Designing a minibinder against an IscR family regulator

The target is a DNA-binding IscR family transcriptional regulator from Demequina lutea.

Target sequence: MDALTAPTHRDALRVAALAGDDGVTAGSLSSELKATRAHMLNVLNELETQGFVKGTPAKGRRRPGVGTVYRIQLAKVYAALDELRAWLTGEGEPVSPARETRQTQKGDLS

Starting binder: MSLEEYLEILNKIDVHDKSEKISEETFKKLVAIRDRLKREHPELYPAFDELTDEILRNMSLADALDYFMEKIISEINEEENQ

This is the structural model for those sequences.
């Protein structure tokens, strides 16, 4: 399931985006969204697996006694949304802001 | 006991404050769950073997529950992908 289309996952991403560098935890999401900690941890696990949030410490470095803070990965979110947009409109590739296509002309943004 | 059943049990433990310490009653329950997970679910043994009594006593309740649940949820999701 694409996490960006699930209502709870979108809500978690919005809270994470608003939190910025402070990030979110399962506890803070549970409080903010009025959901169980287990549900929020599952959402965070799925978002992390898909690359939309990054947990600190990284998954391989998580030790007992050190809480994990999750921060949104906006570049990954924007890339996925652009892919969804392209798929929905029948286009083959997302537009890259780092490279202009031959269809983009200087001074004419038709 | 299935991982989902352990998650249900853990989910019933309330956290009222992020710095709340683990009561002796809850500590005994978490130790029992840890020890059963280590016996019954070999894939989780390393994560819960690392969680010694000393470490658990020094964790907040919130951090302890998050550790238990995160490890269980990760394993459930990994099994569903097989």
């Amino acid at each position: 399931m694409d996490a960006l289309t699930a209502p709870t996952h979108r809500d978690a991403l919005r809270v994470a985006a608003l939190a910025g560098d402070d990030g979110v935890t399962a506890g803070s999401l549970s409080s903010e969204l009025k959901a169980t900690r287990a549900h929020m941890l599952n959402v965070l696990n799925e978002l992390e697996t898909q690359g939309f949030v990054k947990g600190t410490p990284a998954k391989g470095r998580r030790r007992p006694g050190v809480g994990t803070v999750y921060r949104i990965q906006l570049a990954k979110v924007y890339a996925a949304l652009d892919e969804l947009r392209a798929w929905l409109t029948g286009e083959g590739e997302p537009v890259s802001p780092a490279r202009e296509t031959r269809q983009t002309q200087k001074g004419d943004l038709s | 006991m299935s991982l989902e059943e352990y998650l249900e049990i853990l989910n019933k433990i309330d956290v009222h404050d992020k710095s709340e310490k683990i009561s002796e009653e809850t500590f005994k329950k978490l130790v029992a769950i840890r020890d059963r997970l280590k016996r019954e679910h070999p894939e989780l043994y390393p994560a819960f073997d690392e969680l010694t009594d000393e470490i658990l006593r020094n964790m907040s309740l919130a951090d302890a529950l998050d550790y238990f649940m995160e490890k269980i949820i990760s394993e459930i999701n990994e099994e569903e992908n097989q």

All structures and changes in binding described here are computed, not measured.

1. Asn11Asp/Tyr67Phe/Ile73Val changes the starting binder, our first parent. Asn11 touches target Thr36 and Ala38, Tyr67 lies against target Arg63 and Pro64, and Ile73 meets target Ala38, Leu41, Asn42 and Asn45. Together these mutations are predicted to reduce affinity. The variant has no reliable placement on the target, and no single mutation can be blamed.

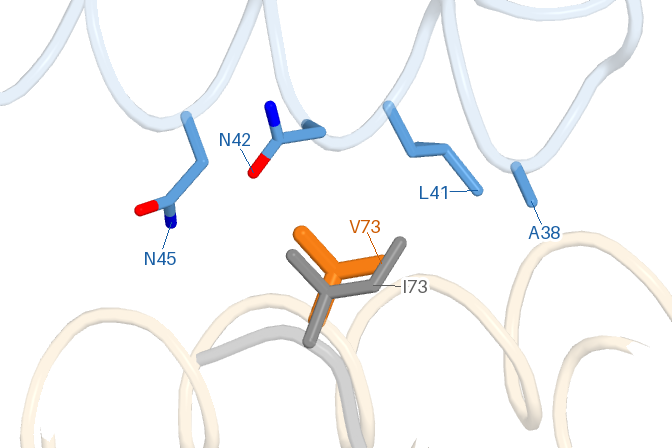
Ile73Val beside target Ala38, Leu41, Asn42 and Asn45, with the old side chain gray, the new one orange and target residues blue. Each close-up shows one of several predicted models, with close polar atoms joined by dashes; the text counts only contacts that most of the models share.

2. Asn11Asp alone alters the residue touching target Thr36 and Ala38. One would expect this variant to bind more tightly, and it becomes the parent. Asp11 stays against target Ala38 and hydrogen-bonds to its backbone. A carboxylate probably suits this spot because backbone NH groups at the start of a helix lack partners.

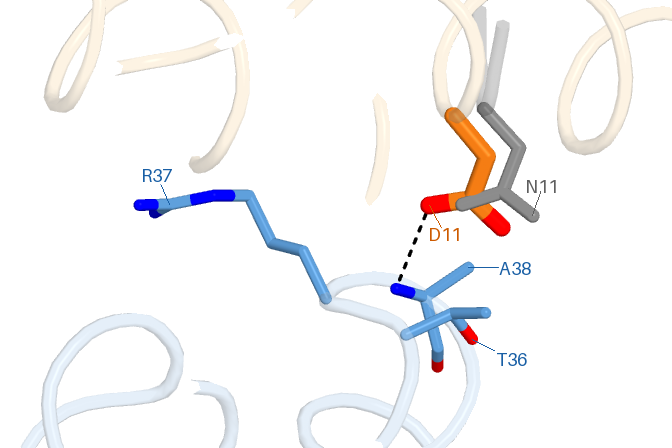
Asn11Asp near target Thr36, Arg37 and Ala38.

3. Asp11Gln/Met59Ile/Ser74Leu replaces that aspartate, a methionine resting on target Pro64 and Gly65, and a serine hydrogen-bonded to target Asn45. Predicted affinity comes out far behind the parent's. No dependable pose emerges. Losing the short carboxylate may contribute, but this step cannot separate the three mutations.

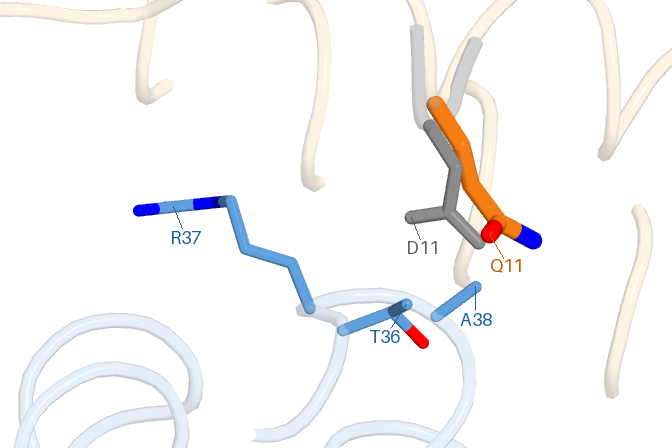
Asp11Gln near target Thr36, Arg37 and Ala38.

4. Asp66Trp/Glu70Tyr/Ile73His replaces two acids, salt-bridged to target Arg37 and Arg62 respectively, and the isoleucine against the target helix. Following these mutations, modelled binding is greatly reduced. The binder's position is uncertain; removing two charge pairs while adding three rings may be more than the interface can accommodate.

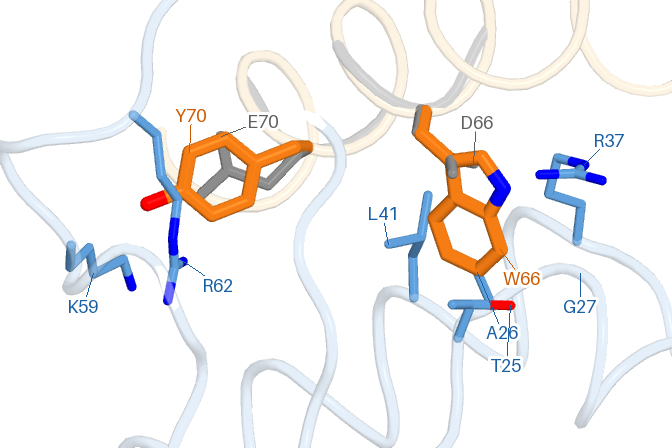
Asp66Trp/Glu70Tyr laid onto the parent's pose, near target Arg37, Leu41, Lys59 and Arg62.

5. Tyr67Trp/Met69Gln changes the tyrosine on target Arg63 and Pro64 and the methionine covering target Arg37, Ala38 and Leu41. In the modelled complex, the variant binds less favorably than the parent. Trp67 additionally reaches target Arg62. Gln69 and the backbones of binder Leu10 and Ile13 hydrogen-bond to target Arg37, but Asp66 loses its salt bridge and the methionine's packing disappears. The new hydrogen bonds apparently do not repay those losses.

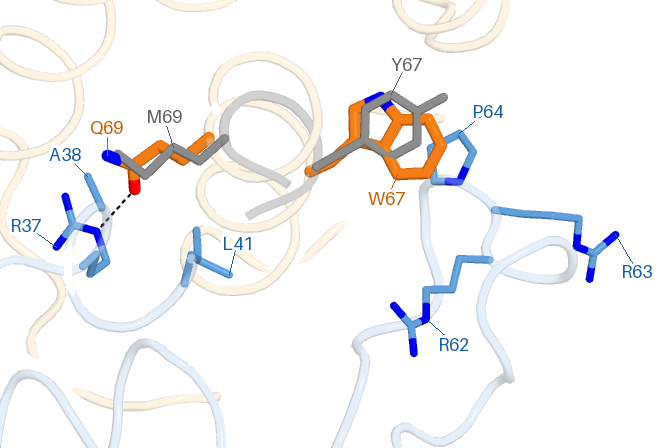
Tyr67Trp/Met69Gln with target Arg37, Ala38, Leu41, Arg62, Arg63 and Pro64.

6. Ile73His alone replaces the side chain contacting target Ala38, Leu41, Asn42 and Asn45. It is predicted to destabilize the complex severely. No convincing pose remains, suggesting that in this parent a polar ring substitutes poorly for a branched hydrocarbon.

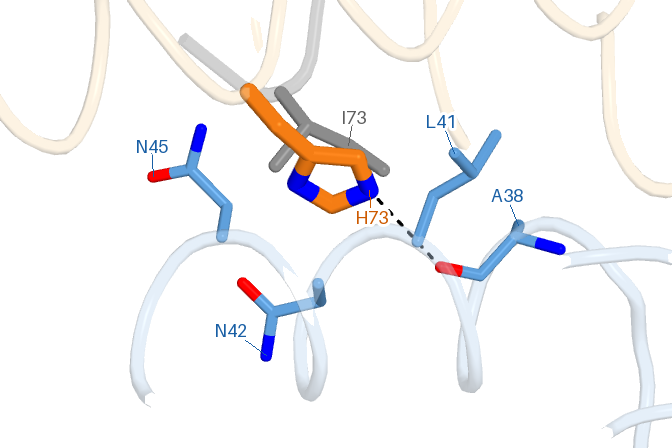
Ile73His beside target Ala38, Leu41, Asn42 and Asn45.

7. Ala62Pro/Asp63His/Ile73His combines that mutation with two at peripheral positions: Ala62 grazes target Arg37, and Asp63 grazes target Gly65 and Gly67. The combination is predicted to be roughly affinity-neutral, and the parent stays. Pro62's backbone hydrogen-bonds to target Arg37, which binder Asp14 and Leu65 also engage. His63 lies along the target loop, bonding to the backbone at Pro64 and Gly67. His73 bonds to the backbone of target Ala38 and touches Leu41 and Asn42. These added contacts may offset the cost seen in step 6.

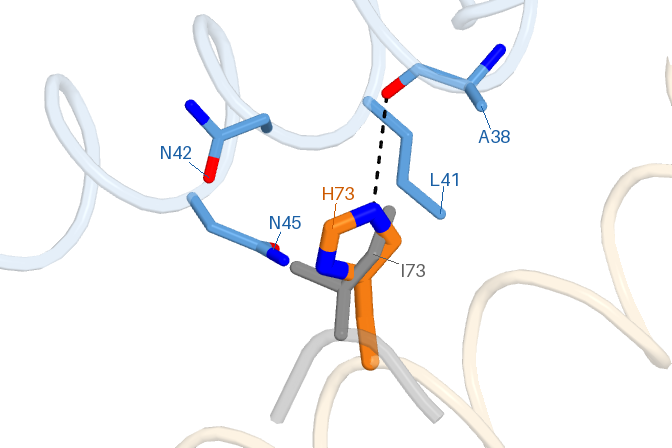
Ile73His, one of three mutations, beside target Ala38, Leu41, Asn42 and Asn45.

8. Tyr67Trp/Glu70Met changes the tyrosine on target Arg63 and Pro64 and the glutamate paired with target Arg62. One would expect far tighter binding, and this variant becomes the parent. Trp67 spans target Arg62, Arg63 and Pro64, Met70 settles against target Leu41 and Asn45, and binder Asn77 gains a hydrogen bond to target Asn42. Burying more nonpolar surface plausibly outweighs the lost salt bridge, though neither mutation is tested alone.

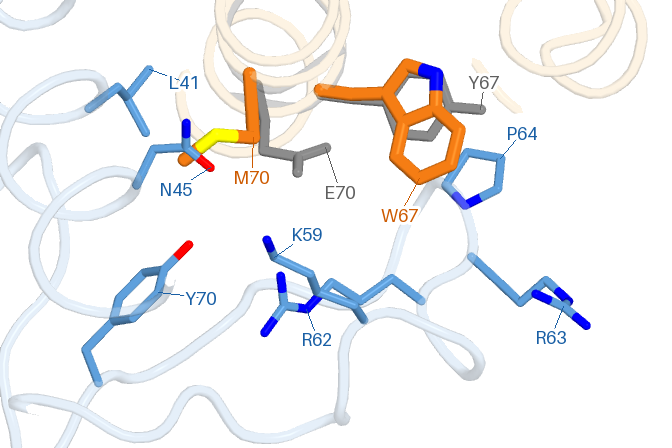
Tyr67Trp/Glu70Met with target Leu41, Asn45, Arg62, Arg63 and Pro64.

9. Ala62Ser adds a hydroxyl to a residue that only brushes target Arg37. Its predicted affinity comes out behind the parent's. Ser62 does hydrogen-bond to that arginine, so the contacts do not explain the loss.

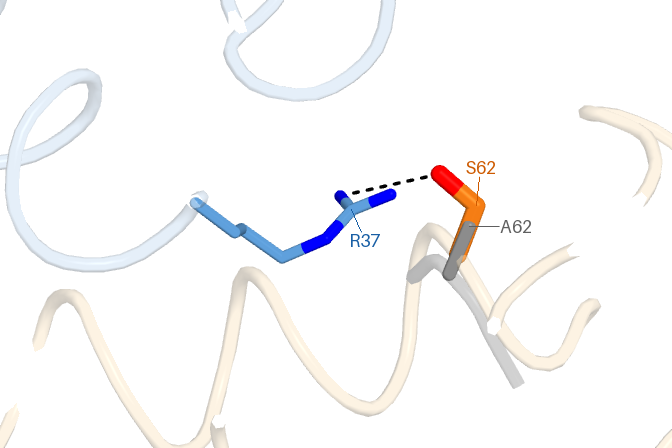
Ala62Ser beside target Arg37.

10. Glu50Met/Ala62Ser changes the same alanine and a glutamate that, in this parent, rests against target Pro64. Following these mutations, computed binding is reduced. Met50 keeps the proline contact and Ser62 again bonds to target Arg37. The methionine apparently fails to make up for the serine.

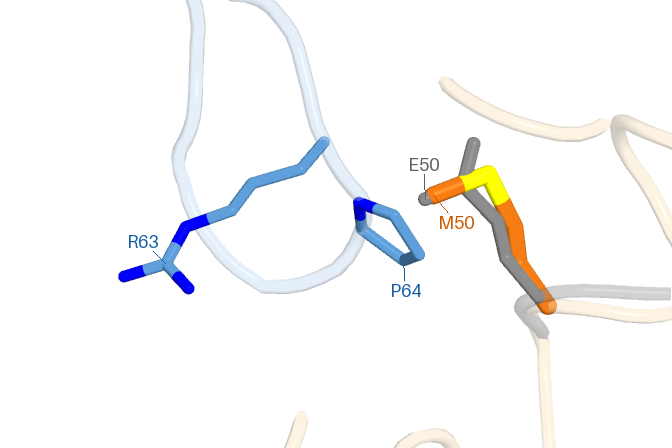
Glu50Met near target Arg63 and Pro64.

11. Asp63Tyr replaces the acid at the edge of target Gly65 and Gly67. In the model, it binds far less favorably than the parent. Tyr63 contacts only target Gly67. It makes none of the backbone hydrogen bonds that histidine makes in step 7, so its bulk may bring a cost with little return.

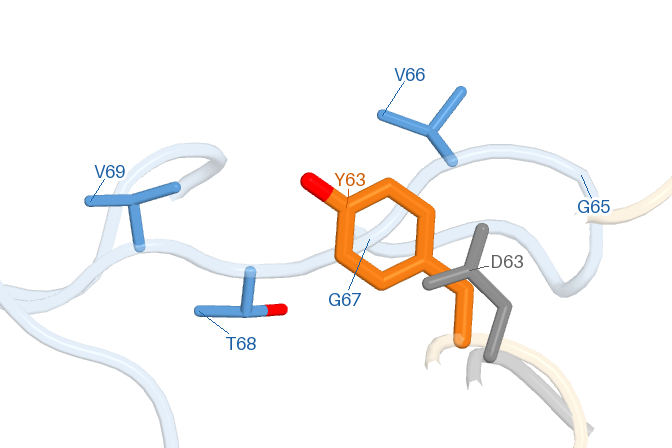
Asp63Tyr beside the target stretch from Gly65 to Val69.

12. Met69Gln/Lys71Arg/Glu78Ala changes the methionine on target Arg37, Ala38 and Leu41, plus two residues without lasting target contacts. The combination is predicted to destabilize the complex greatly. Gln69 retains only target Leu41, Arg71 skims target Lys59 and Arg62, and Ala78 makes no lasting contact. As in step 5, lost methionine packing is a likely cause, though it is not isolated.

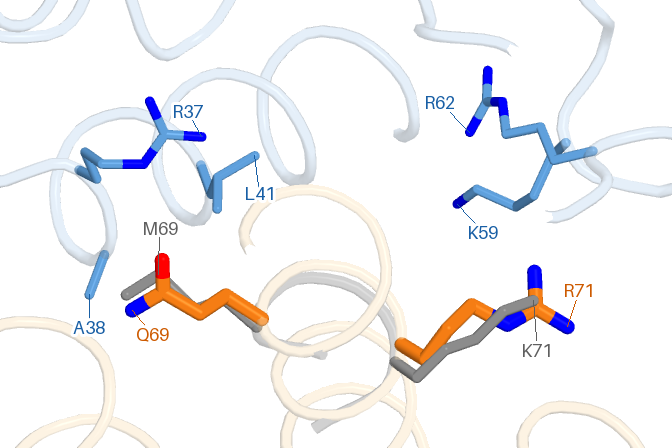
Met69Gln/Lys71Arg with target Arg37, Ala38, Leu41, Lys59 and Arg62.

13. Met59Ile/Lys71Arg changes the methionine on target Pro64 and Gly65 and the same outlying lysine. The pair is predicted to be about affinity-neutral, so the parent stays. Ile59 keeps only target Gly65, which binder Asp63 now also contacts, while Arg71 brushes target Arg62. Both positions seem to tolerate these conservative changes.

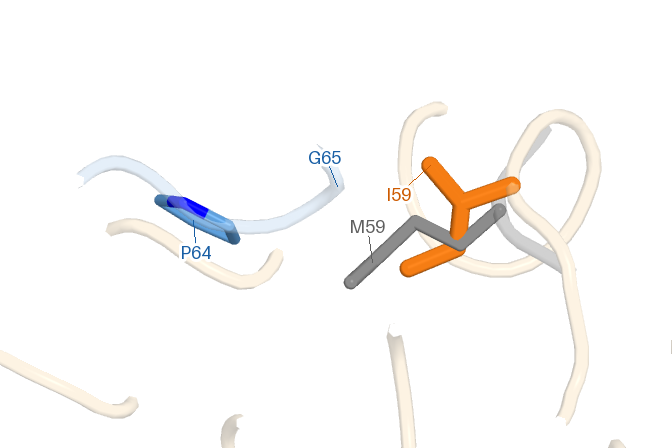
Met59Ile beside target Pro64 and Gly65.

14. Ile73Gln replaces the isoleucine, which in this parent contacts target Ala38, Leu41 and Asn42. One would expect much weaker binding. The variant cannot be placed with confidence, again suggesting that an uncompensated polar residue fits this partly nonpolar patch poorly.

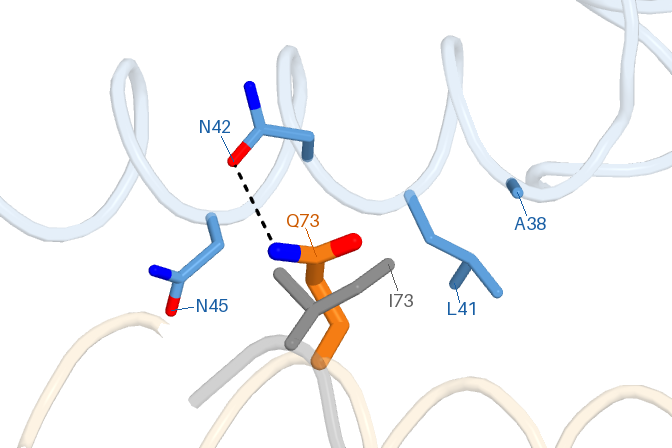
Ile73Gln beside target Ala38, Leu41, Asn42 and Asn45.

15. Glu50Tyr/Asp66Glu/Met69His alters the glutamate on target Pro64, the aspartate paired with target Arg37, and the methionine over target Arg37, Ala38 and Leu41. Predicted affinity comes out far behind. No trustworthy pose results. Disturbing two partners of target Arg37 at once could be responsible, but individual effects are unknown.

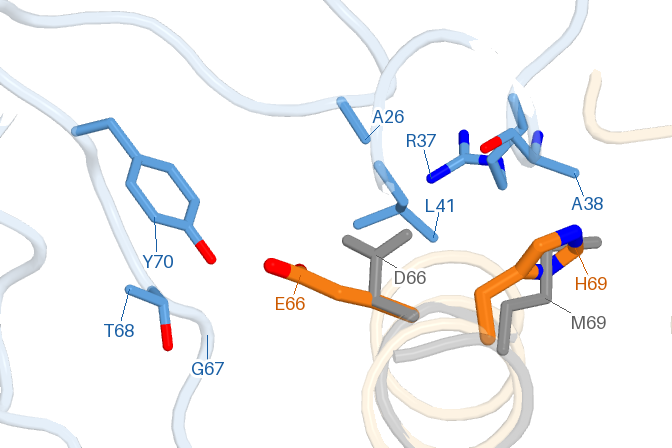
Met69His/Asp66Glu laid onto the parent's pose, near target Arg37, Ala38 and Leu41.

16. Glu50Met/Ala62Ser/Ser74Leu changes the glutamate on target Pro64, the alanine near target Arg37, and a serine that now only grazes target Asn45. Following these mutations, predicted binding is enhanced, and the variant becomes the parent. Met50 and Ser62 behave as in step 10. Binder Leu7 gains contact with target Ala38, while Asp11 shifts its packing from target Ala38 to Thr36 and adds a hydrogen bond to the Arg37 backbone. Only Ser74Leu distinguishes this variant from step 10, so it makes the difference in this background. Leu74 itself hardly reaches target Asn45, so the effect may be indirect, perhaps through steadying the binder's helix.

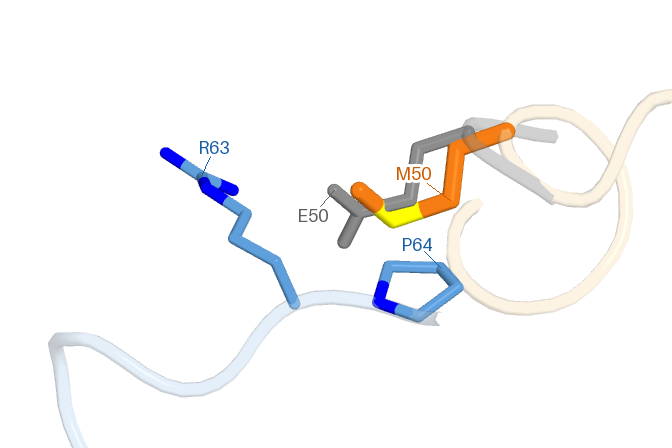
Glu50Met, one of three mutations, near target Arg63 and Pro64.

The best design overall carries Asn11Asp/Glu50Met/Ala62Ser/Tyr67Trp/Glu70Met/Ser74Leu. It has a confidently modelled interface and is predicted to bind far better than the starting binder.

Final binder: MSLEEYLEILDKIDVHDKSEKISEETFKKLVAIRDRLKREHPELYPAFDMLTDEILRNMSLSDALDWFMMKIILEINEEENQ

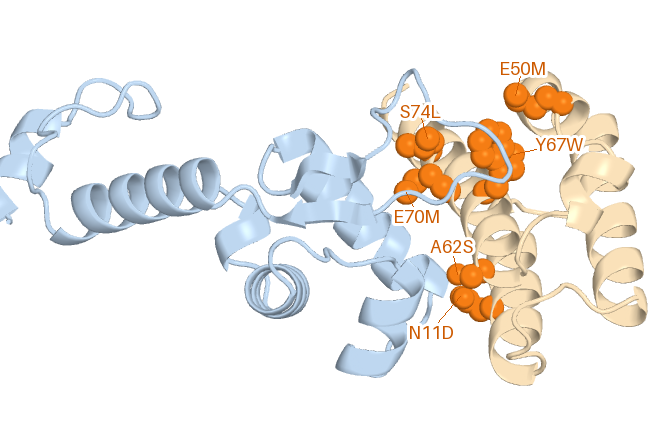
The final complex, with the target pale blue, the binder pale orange and the changed side chains as orange spheres.

The predictions favor nonpolar cover for two parts of this target. On the target helix around Ala38 and Leu41, they favor binder Met69, Met70 and Ile73, with Leu7 alongside. On the target loop from Arg62 to Gly65, they favor a broad aromatic side chain at binder position 67, introduced together with Met70, while Met50, Leu51, Ile55 and Met59 surround target Pro64.

At the start of the target helix, the predictions favor acids. Binder Asp11 accepts backbone hydrogen bonds from target Arg37 and Ala38, while Asp14 and Asp66 pair with the Arg37 side chain. Ser62 also bonds to that arginine, but the combination of Met50 and Ser62 is favored only alongside Leu74.

The predictions argue against polar replacements at binder position 69, lone polar replacements at 73, and tyrosine at 63. They also caution against accepting a mutation merely because it adds a hydrogen bond, especially when nonpolar packing is given up in exchange.